Student: The target is a bacterial HAD family hydrolase, and the site is a patch of helix, strand and loop. The binder is a nanobody, numbered sequentially along its chain.

The target sequence is: MNIFFDVDQTLVHIDQHTNALRPGAREAMQRLKAAGHRVYVWSAAGLAHVERVVHLHGLSEWVDGMFDKDPRVEPRPDFIIDDDWFLVEKYGGHCVRQYRSVDPEDRELEAALQRLAELGHL

The starting nanobody is: EVQLVESGGGLVQPGGSLTLSCAASGSISSFEYMAWYRQAPGKKRELVAGIKNNGKTDYMDSVKGRFTISRDNAKNSVYLQMNSLRAEDTAVYYCAAFEHVYYLNVLYWGQGTLVTVSS

Here is the predicted structure of the unmutated complex.
């Protein structure tokens, strides 16, 4: 499947002093790649922002493509992981809580993978 | 469990306007998203508009510029202002609330209100 991750409040928390990867983000991408999925990252903030975050956190090895959020994107999303329920409803996927601050106990990306497992994709 | 009750539906001429209301039985301030969906006869229910707790709104292209969603947490209500109505807007309109329950995404649904756009 083509699995798309949003950046802000999904994979990372960013503010004036912080650019912090959400707990389990790297493991989630690794598990999806190991299961034979394609992993993509996209953002309404644009491609340059996606590239900066992916490179800053050393995620490039597991990312098959990076995009600006565009409804005409190719490959098309099969499953999105996003904090925006409207987009999750539009494309299909799992809605995570917004990652508004560094929280080492956050389990939301694990929950997204649990949903994929329940659907038979892990 | 919150209950959602829609109102404001009715018969309207093309080009007309209606305001739909969705009243909740309890607080809506904890719901990250509230949304309007619609279902035309013989079609699947479709998302129309959504509003986040922070006030950010999103619209499907078919209604963008004509419909406005708003929420009033103090009144536990969500509204859909529909302008420039067309025949294709005829549907039963449903209010929905989204909640995270542990790792599950849960939607609460209203019972619907009928909007008919006909000359």
């Amino acid at each position: 499947m083509n699995i798309f991750f949003d950046v802000d409040q999904t994979l990372v928390h960013i503010d004036q002093h912080t650019n912090a990867l959400r707990p389990g983000a790297r493991e989630a991408m690794q598990r999806l790649k190991a299961a034979g999925h394609r992993v993509y990252v996209w953002s309404a903030a644009g491609l340059a922002h996606v590239e900066r975050v992916v490179h800053l956190h050393g995620l490039s090895e597991w990312v098959d493509g990076m995009f600006d959020k565009d409804p005409r994107v190719e490959p098309r999303p099969d499953f999105i992981i996003d904090d925006d329920w409207f987009l999750v409803e539009k494309y299909g996927g799992h809605c995570v809580r917004q990652y508004r601050s560094v929280d080492p106990e956050d389990r939301e990306l694990e929950a997204a993978l649990q949903r994929l497992a329940e659907l038979g994709h892990l | 469990e919150v209950q959602l009750v829609e109102s404001g539906g009715g018969l309207v001429q093309p080009g007309g306007s209606l305001t739909l209301s969705c009243a909740a039985s309890g607080s809506i301030s904890s719901f990250e998203y509230m949304a309007w969906y619609r279902q035309a006869p013989g079609k699947k229910r479709e998302l129309v508009a959504g509003i986040k707790n922070n006030g950010k709104t999103d619209y499907m292209d078919s209604v963008k510029g004509r419909f406005t969603i708003s929420r009033d947490n103090a009144k536990n209500s969500v509204y859909l202002q529909m302008n420039s109505l067309r025949a294709e807007d005829t549907a039963v309109y449903y209010c929905a609330a989204f909640e995270h329950v542990y790792y599950l995404n849960v939607l609460y649904w209203g019972q619907g209100t009928l909007v008919t756009v006909s000359s």

Tutor: The structures and binding effects here are all computed, so experiments might disagree. The site includes the target's aromatic W85 and F86, acidic D84 and E89, and the stretch from H94 to R97.

Student: Is H to F at position 100, in CDR3, a gain-of-affinity substitution?

Tutor: Yes, predicted affinity improves, making this the current lead. Both rings rest against target C95, V96 and R97, and binder Y102 gains a backbone hydrogen bond to R97. The less polar phenylalanine may better suit this stretch's nonpolar atoms.

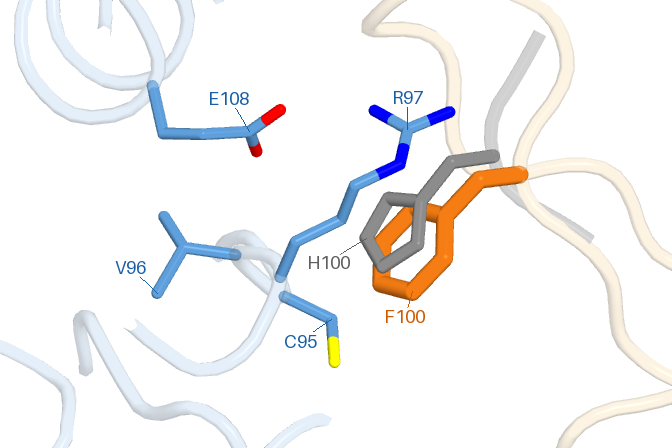
H to F at position 100, with the old side chain gray, the new one orange, and target C95, V96, R97 and E108 blue. Here and below, any dashes link polar atoms that lie close in one sampled model; a bond that most other predictions lack is treated as absent in the text.

Student: Would you expect E to R at position 99, in CDR3, to loosen the binder's hold?

Tutor: Yes, the predicted hold loosens greatly, so E99 stays. The glutamate has no lasting target contact, and the variant cannot be placed reliably, so contacts don't explain this. Reversing the charge might disturb the loop.

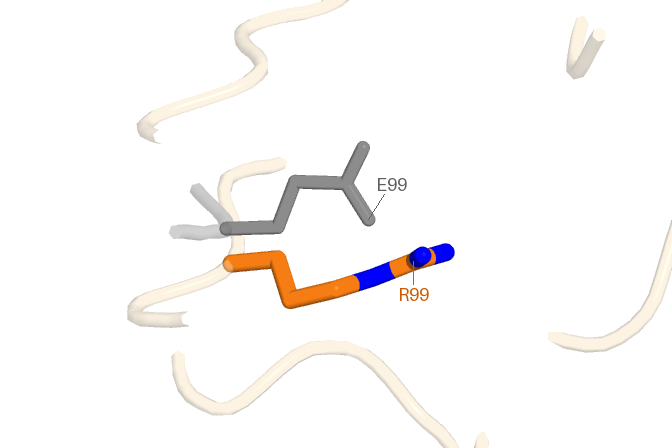
E to R at position 99, overlaid on the earlier design's pose, with no target residue close enough to draw.

Student: Briefly, what is the expected effect of K to S at position 52, in CDR2?

Tutor: It is expected to diminish binding sharply, so K52 stays. The lysine forms a salt bridge with target D84, while the variant's placement is uncertain. A long, positive side chain may help where binder D58 approaches that acidic residue.

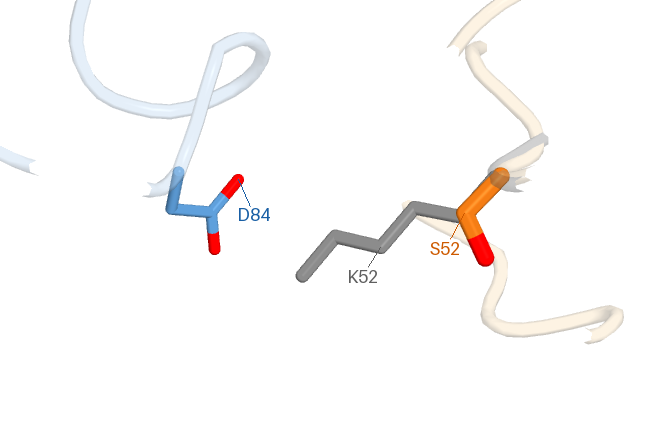
K to S at position 52, overlaid on the earlier design's pose beside target D84.

Student: Does L to I at position 107, in CDR3, raise affinity?

Tutor: Yes, modelled affinity improves, and I107 is kept. Leucine lies against target W85, whereas isoleucine only grazes target E89. Binder F98, F100 and N105 gain contact with target E89, W85 and H94 respectively, while binder Y37 loses its packing against E89, and F98 against target C95. Any benefit seems indirect.

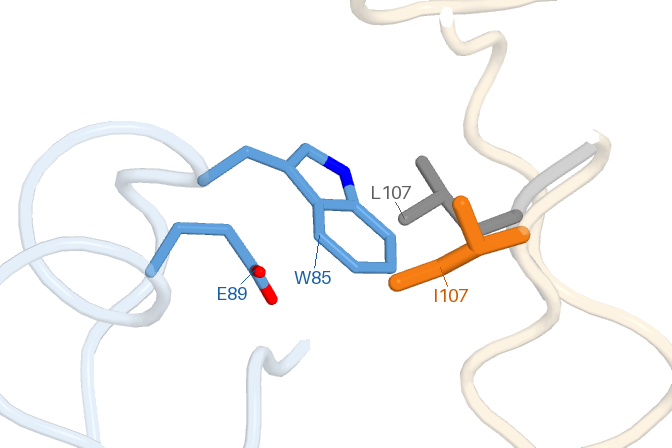
L to I at position 107, with target W85 and E89.

Student: Would Y to W at position 33, in CDR1, loosen the hold?

Tutor: No, it is predicted to tighten it, and W33 joins the current lead. Either ring meets target W85 and F86, but binder A35 and Y37 now also reach W85. The salt bridge to target D84 passes from binder K52 to K56, and F98 and F100 lose their newly gained contacts. The larger ring plausibly fits the aromatic pair more snugly.

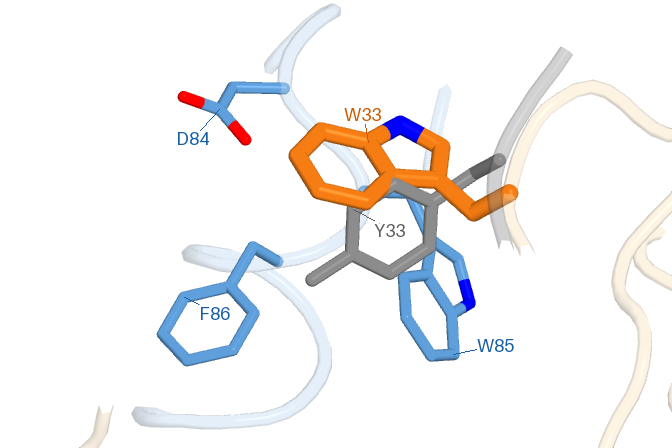
Y to W at position 33, with target D84, W85 and F86.

Student: What should I expect from K to Y at position 56, in CDR2, together with Y to G at position 102, in CDR3?

Tutor: The pair is expected to enhance binding, and both are carried forward. Y56 gives up the salt bridge to target D84 and finds no stable partner. G102 keeps the backbone hydrogen bond to target R97, which needs no side chain. Glycine might let the loop settle more easily, but neither substitution can be credited alone.

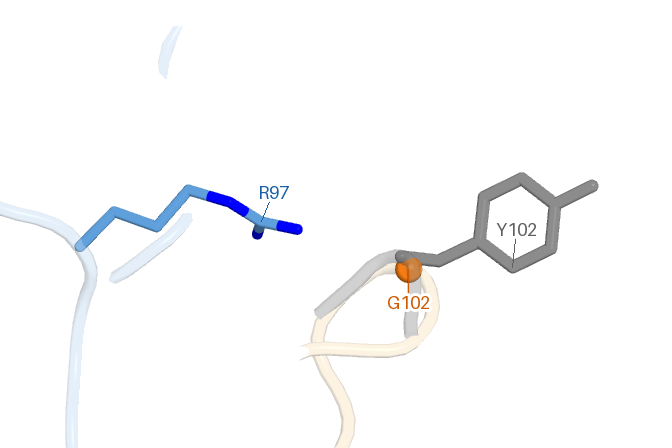
Y to G at position 102, with target R97.

Student: Is Y to F at position 59, in CDR2, a gain-of-affinity substitution?

Tutor: No, predicted affinity is about the same, so Y59 stays. Both rings merely brush target F86, suggesting that the hydroxyl contributes little.

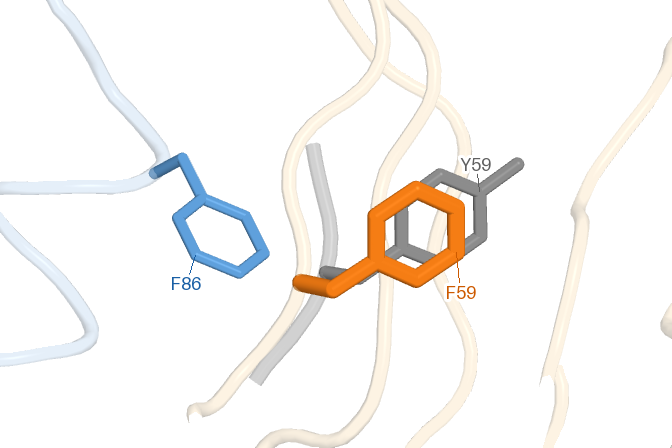
Y to F at position 59, with target F86.

Student: Would you expect I to V at position 107 to weaken the hold?

Tutor: No, the modelled hold is essentially unchanged, and I107 stays. In the current lead isoleucine sits against target W85, which the shorter valine hardly reaches. That contact appears to matter little.

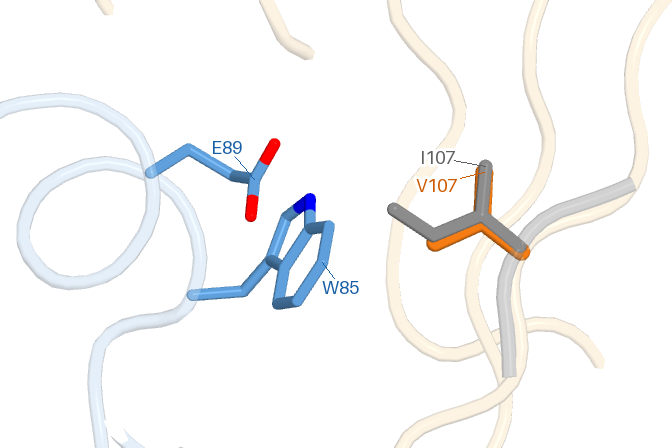
I to V at position 107, with target W85 and E89.

Student: In short, what does F to L at position 100 do to binding?

Tutor: It is expected to diminish it, so F100 stays. Leucine still lies against target R97 and makes a backbone hydrogen bond to it, but loses target C95 and V96. A flat ring probably spans this stretch better than a smaller, branched side chain.

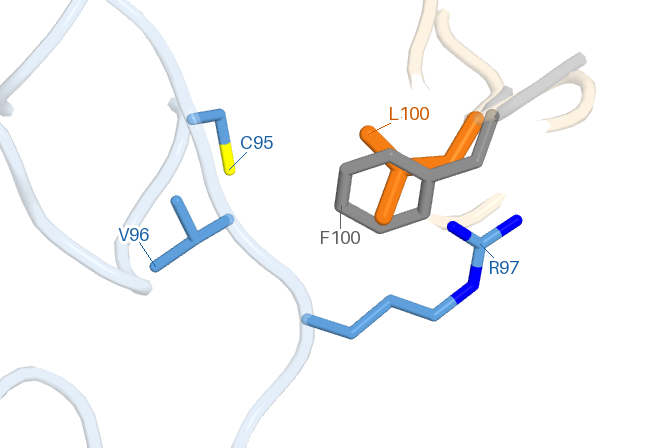
F to L at position 100, with target C95, V96 and R97.

Student: Does affinity rise in the trial combining W to F at position 33 with F to R at position 100?

Tutor: No, predicted affinity falls steeply, and neither is kept. F33 still meets target W85 and F86, but binder A35 and Y37 lose W85, and binder F98 loses target C95. R100 trades packing against target C95 and V96 for W85, a hydrogen bond to C95's backbone and a salt bridge with target E108. It also puts a positive charge against target R97. Binder E32, L47 and K52 gain contacts with target W85, K90 and D84 respectively. Repulsion and poorer packing may outweigh these gains, though the two substitutions cannot be separated.

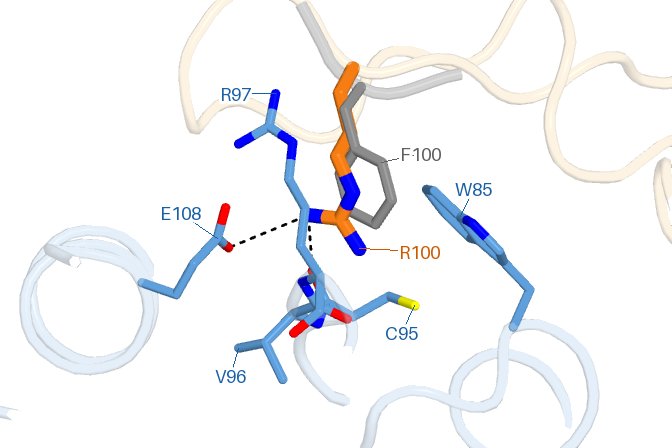
F to R at position 100, with target W85, C95, V96, R97 and E108.

Student: Would K to R at position 52, with Y to R at position 59, loosen the hold?

Tutor: No, the computed hold is much the same, and the current lead stands. K52 by now only skims target Q98, whereas R52 forms a salt bridge with target D83 and a hydrogen bond to its backbone. R59, like tyrosine, just brushes target F86, and binder M60 loses target K90. The new polar contacts may only repay the cost of shedding water.

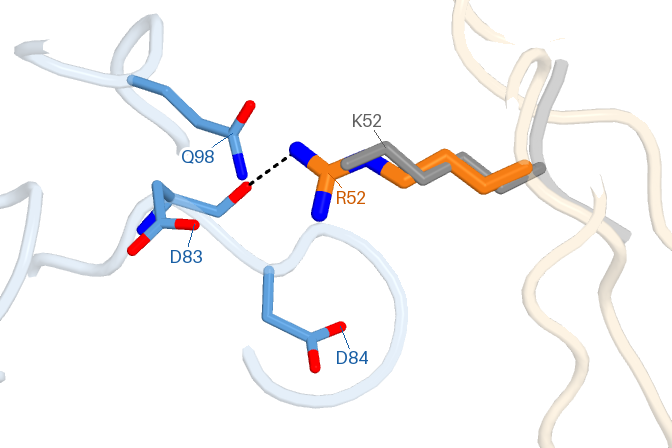
K to R at position 52, with target D83, D84 and Q98.

Student: What is the expected effect of Y to M at position 59?

Tutor: It is expected to have no appreciable effect, so Y59 stays. Methionine makes the same glancing contact with target F86, which suggests a tolerant position at the interface's edge.

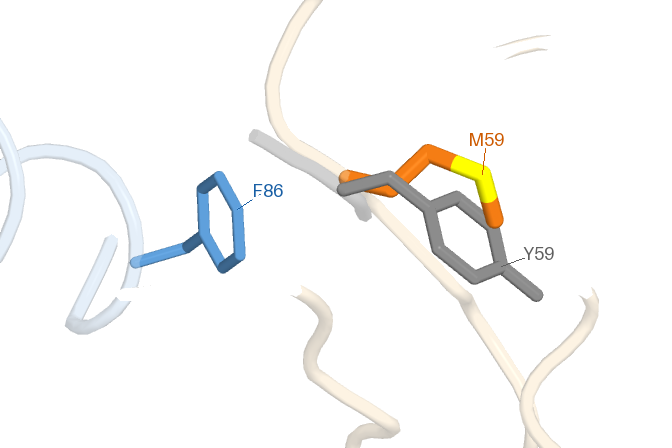
Y to M at position 59, with target F86.

Student: Is I to L at position 107 a gain-of-affinity substitution?

Tutor: No, predicted affinity hardly moves, and I107 stays. Both side chains rest against target W85. Isoleucine's earlier advantage may therefore depend on the surrounding residues, some of which have since changed.

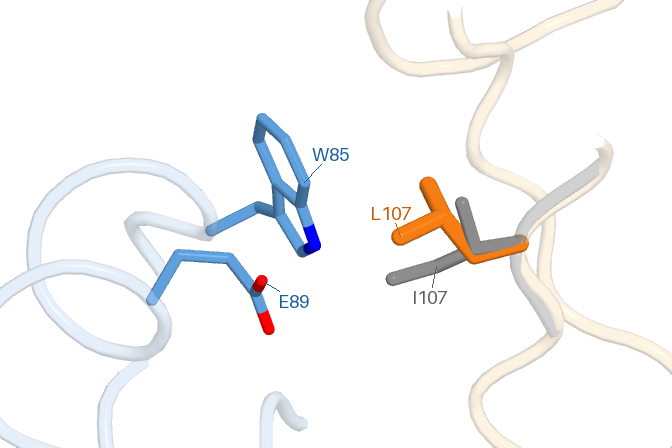
I to L at position 107, with target W85 and E89.

Student: Would you expect F to I at position 98, in CDR3, to loosen the hold?

Tutor: Yes, the modelled hold loosens, so F98 stays. Phenylalanine spans target W85 and C95, while isoleucine reaches only W85. Binder N105 loses its packing against C95 and its hydrogen bond to that backbone, touching W85 instead, and binder Y37 gains packing against target E89. The ring may help seat CDR3 along the target's strand.

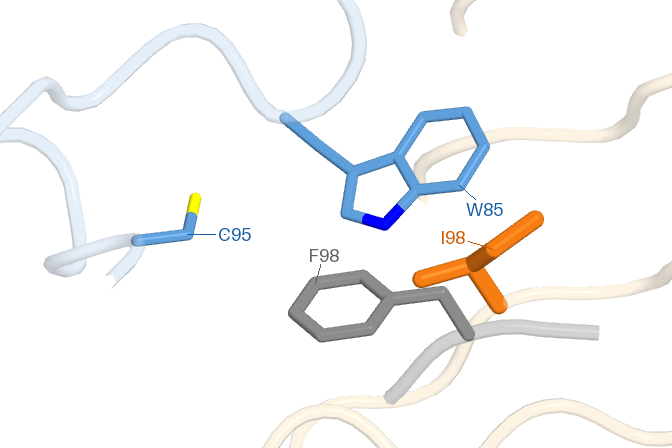
F to I at position 98, with target W85 and C95.

Student: Briefly, how should W to Y at position 33 affect binding?

Tutor: It is expected to diminish it, so W33 stays. Tyrosine keeps contact with target W85 and F86, but binder A35 and Y37 lose W85, and binder M60 loses F86. Binder K52, F98 and F100 regain target D84, E89 and W85 respectively, apparently without compensating. This supports the idea that tryptophan organizes the packing around the aromatic pair.

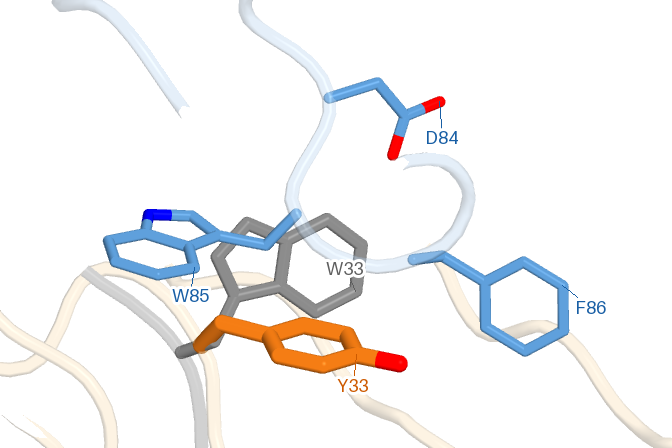
W to Y at position 33, with target D84, W85 and F86.

Student: Which design is best overall?

Tutor: The one carrying W33, Y56, F100, G102 and I107. It is predicted to bind far better than the starting nanobody, with a confidently modelled interface.

Its sequence is: EVQLVESGGGLVQPGGSLTLSCAASGSISSFEWMAWYRQAPGKKRELVAGIKNNGYTDYMDSVKGRFTISRDNAKNSVYLQMNSLRAEDTAVYYCAAFEFVGYLNVIYWGQGTLVTVSS

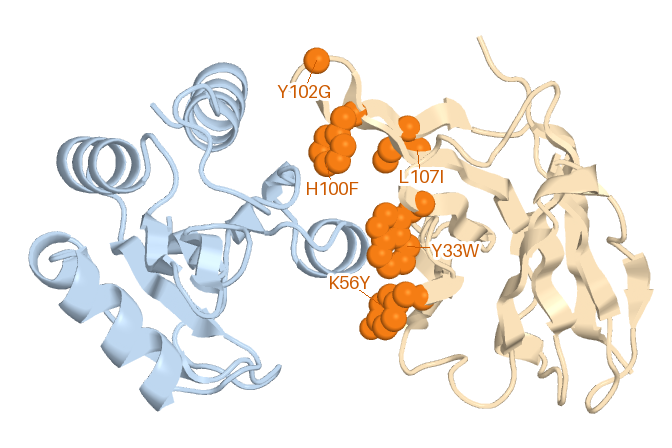
The whole final complex, with the target pale blue, the binder pale orange, and side chains that differ from the start as orange spheres.

Student: What does this target want from a binder?

Tutor: The predictions favor aromatic packing on two neighboring patches. Target W85 and F86 suit tryptophan at binder position 33, supported by A35, Y37, L47 and M60, with Y37 also hydrogen bonding to target E89. Target C95 to R97 suits phenylalanines at binder positions 98 and 100, alongside backbone-mediated hydrogen bonds involving binder G102 and N105. In the final binder, position 107 accepts isoleucine, leucine or valine, and position 59 tolerates varied side chains.

The predictions disfavor branched aliphatic residues at 98 or 100, a smaller ring at 33, serine at 52 and arginine at 99. Arginine at 100 is suspect too, though it appears only in a pair. Extra salt bridges bring no dependable predicted gain, so preserving the aromatic packing comes first.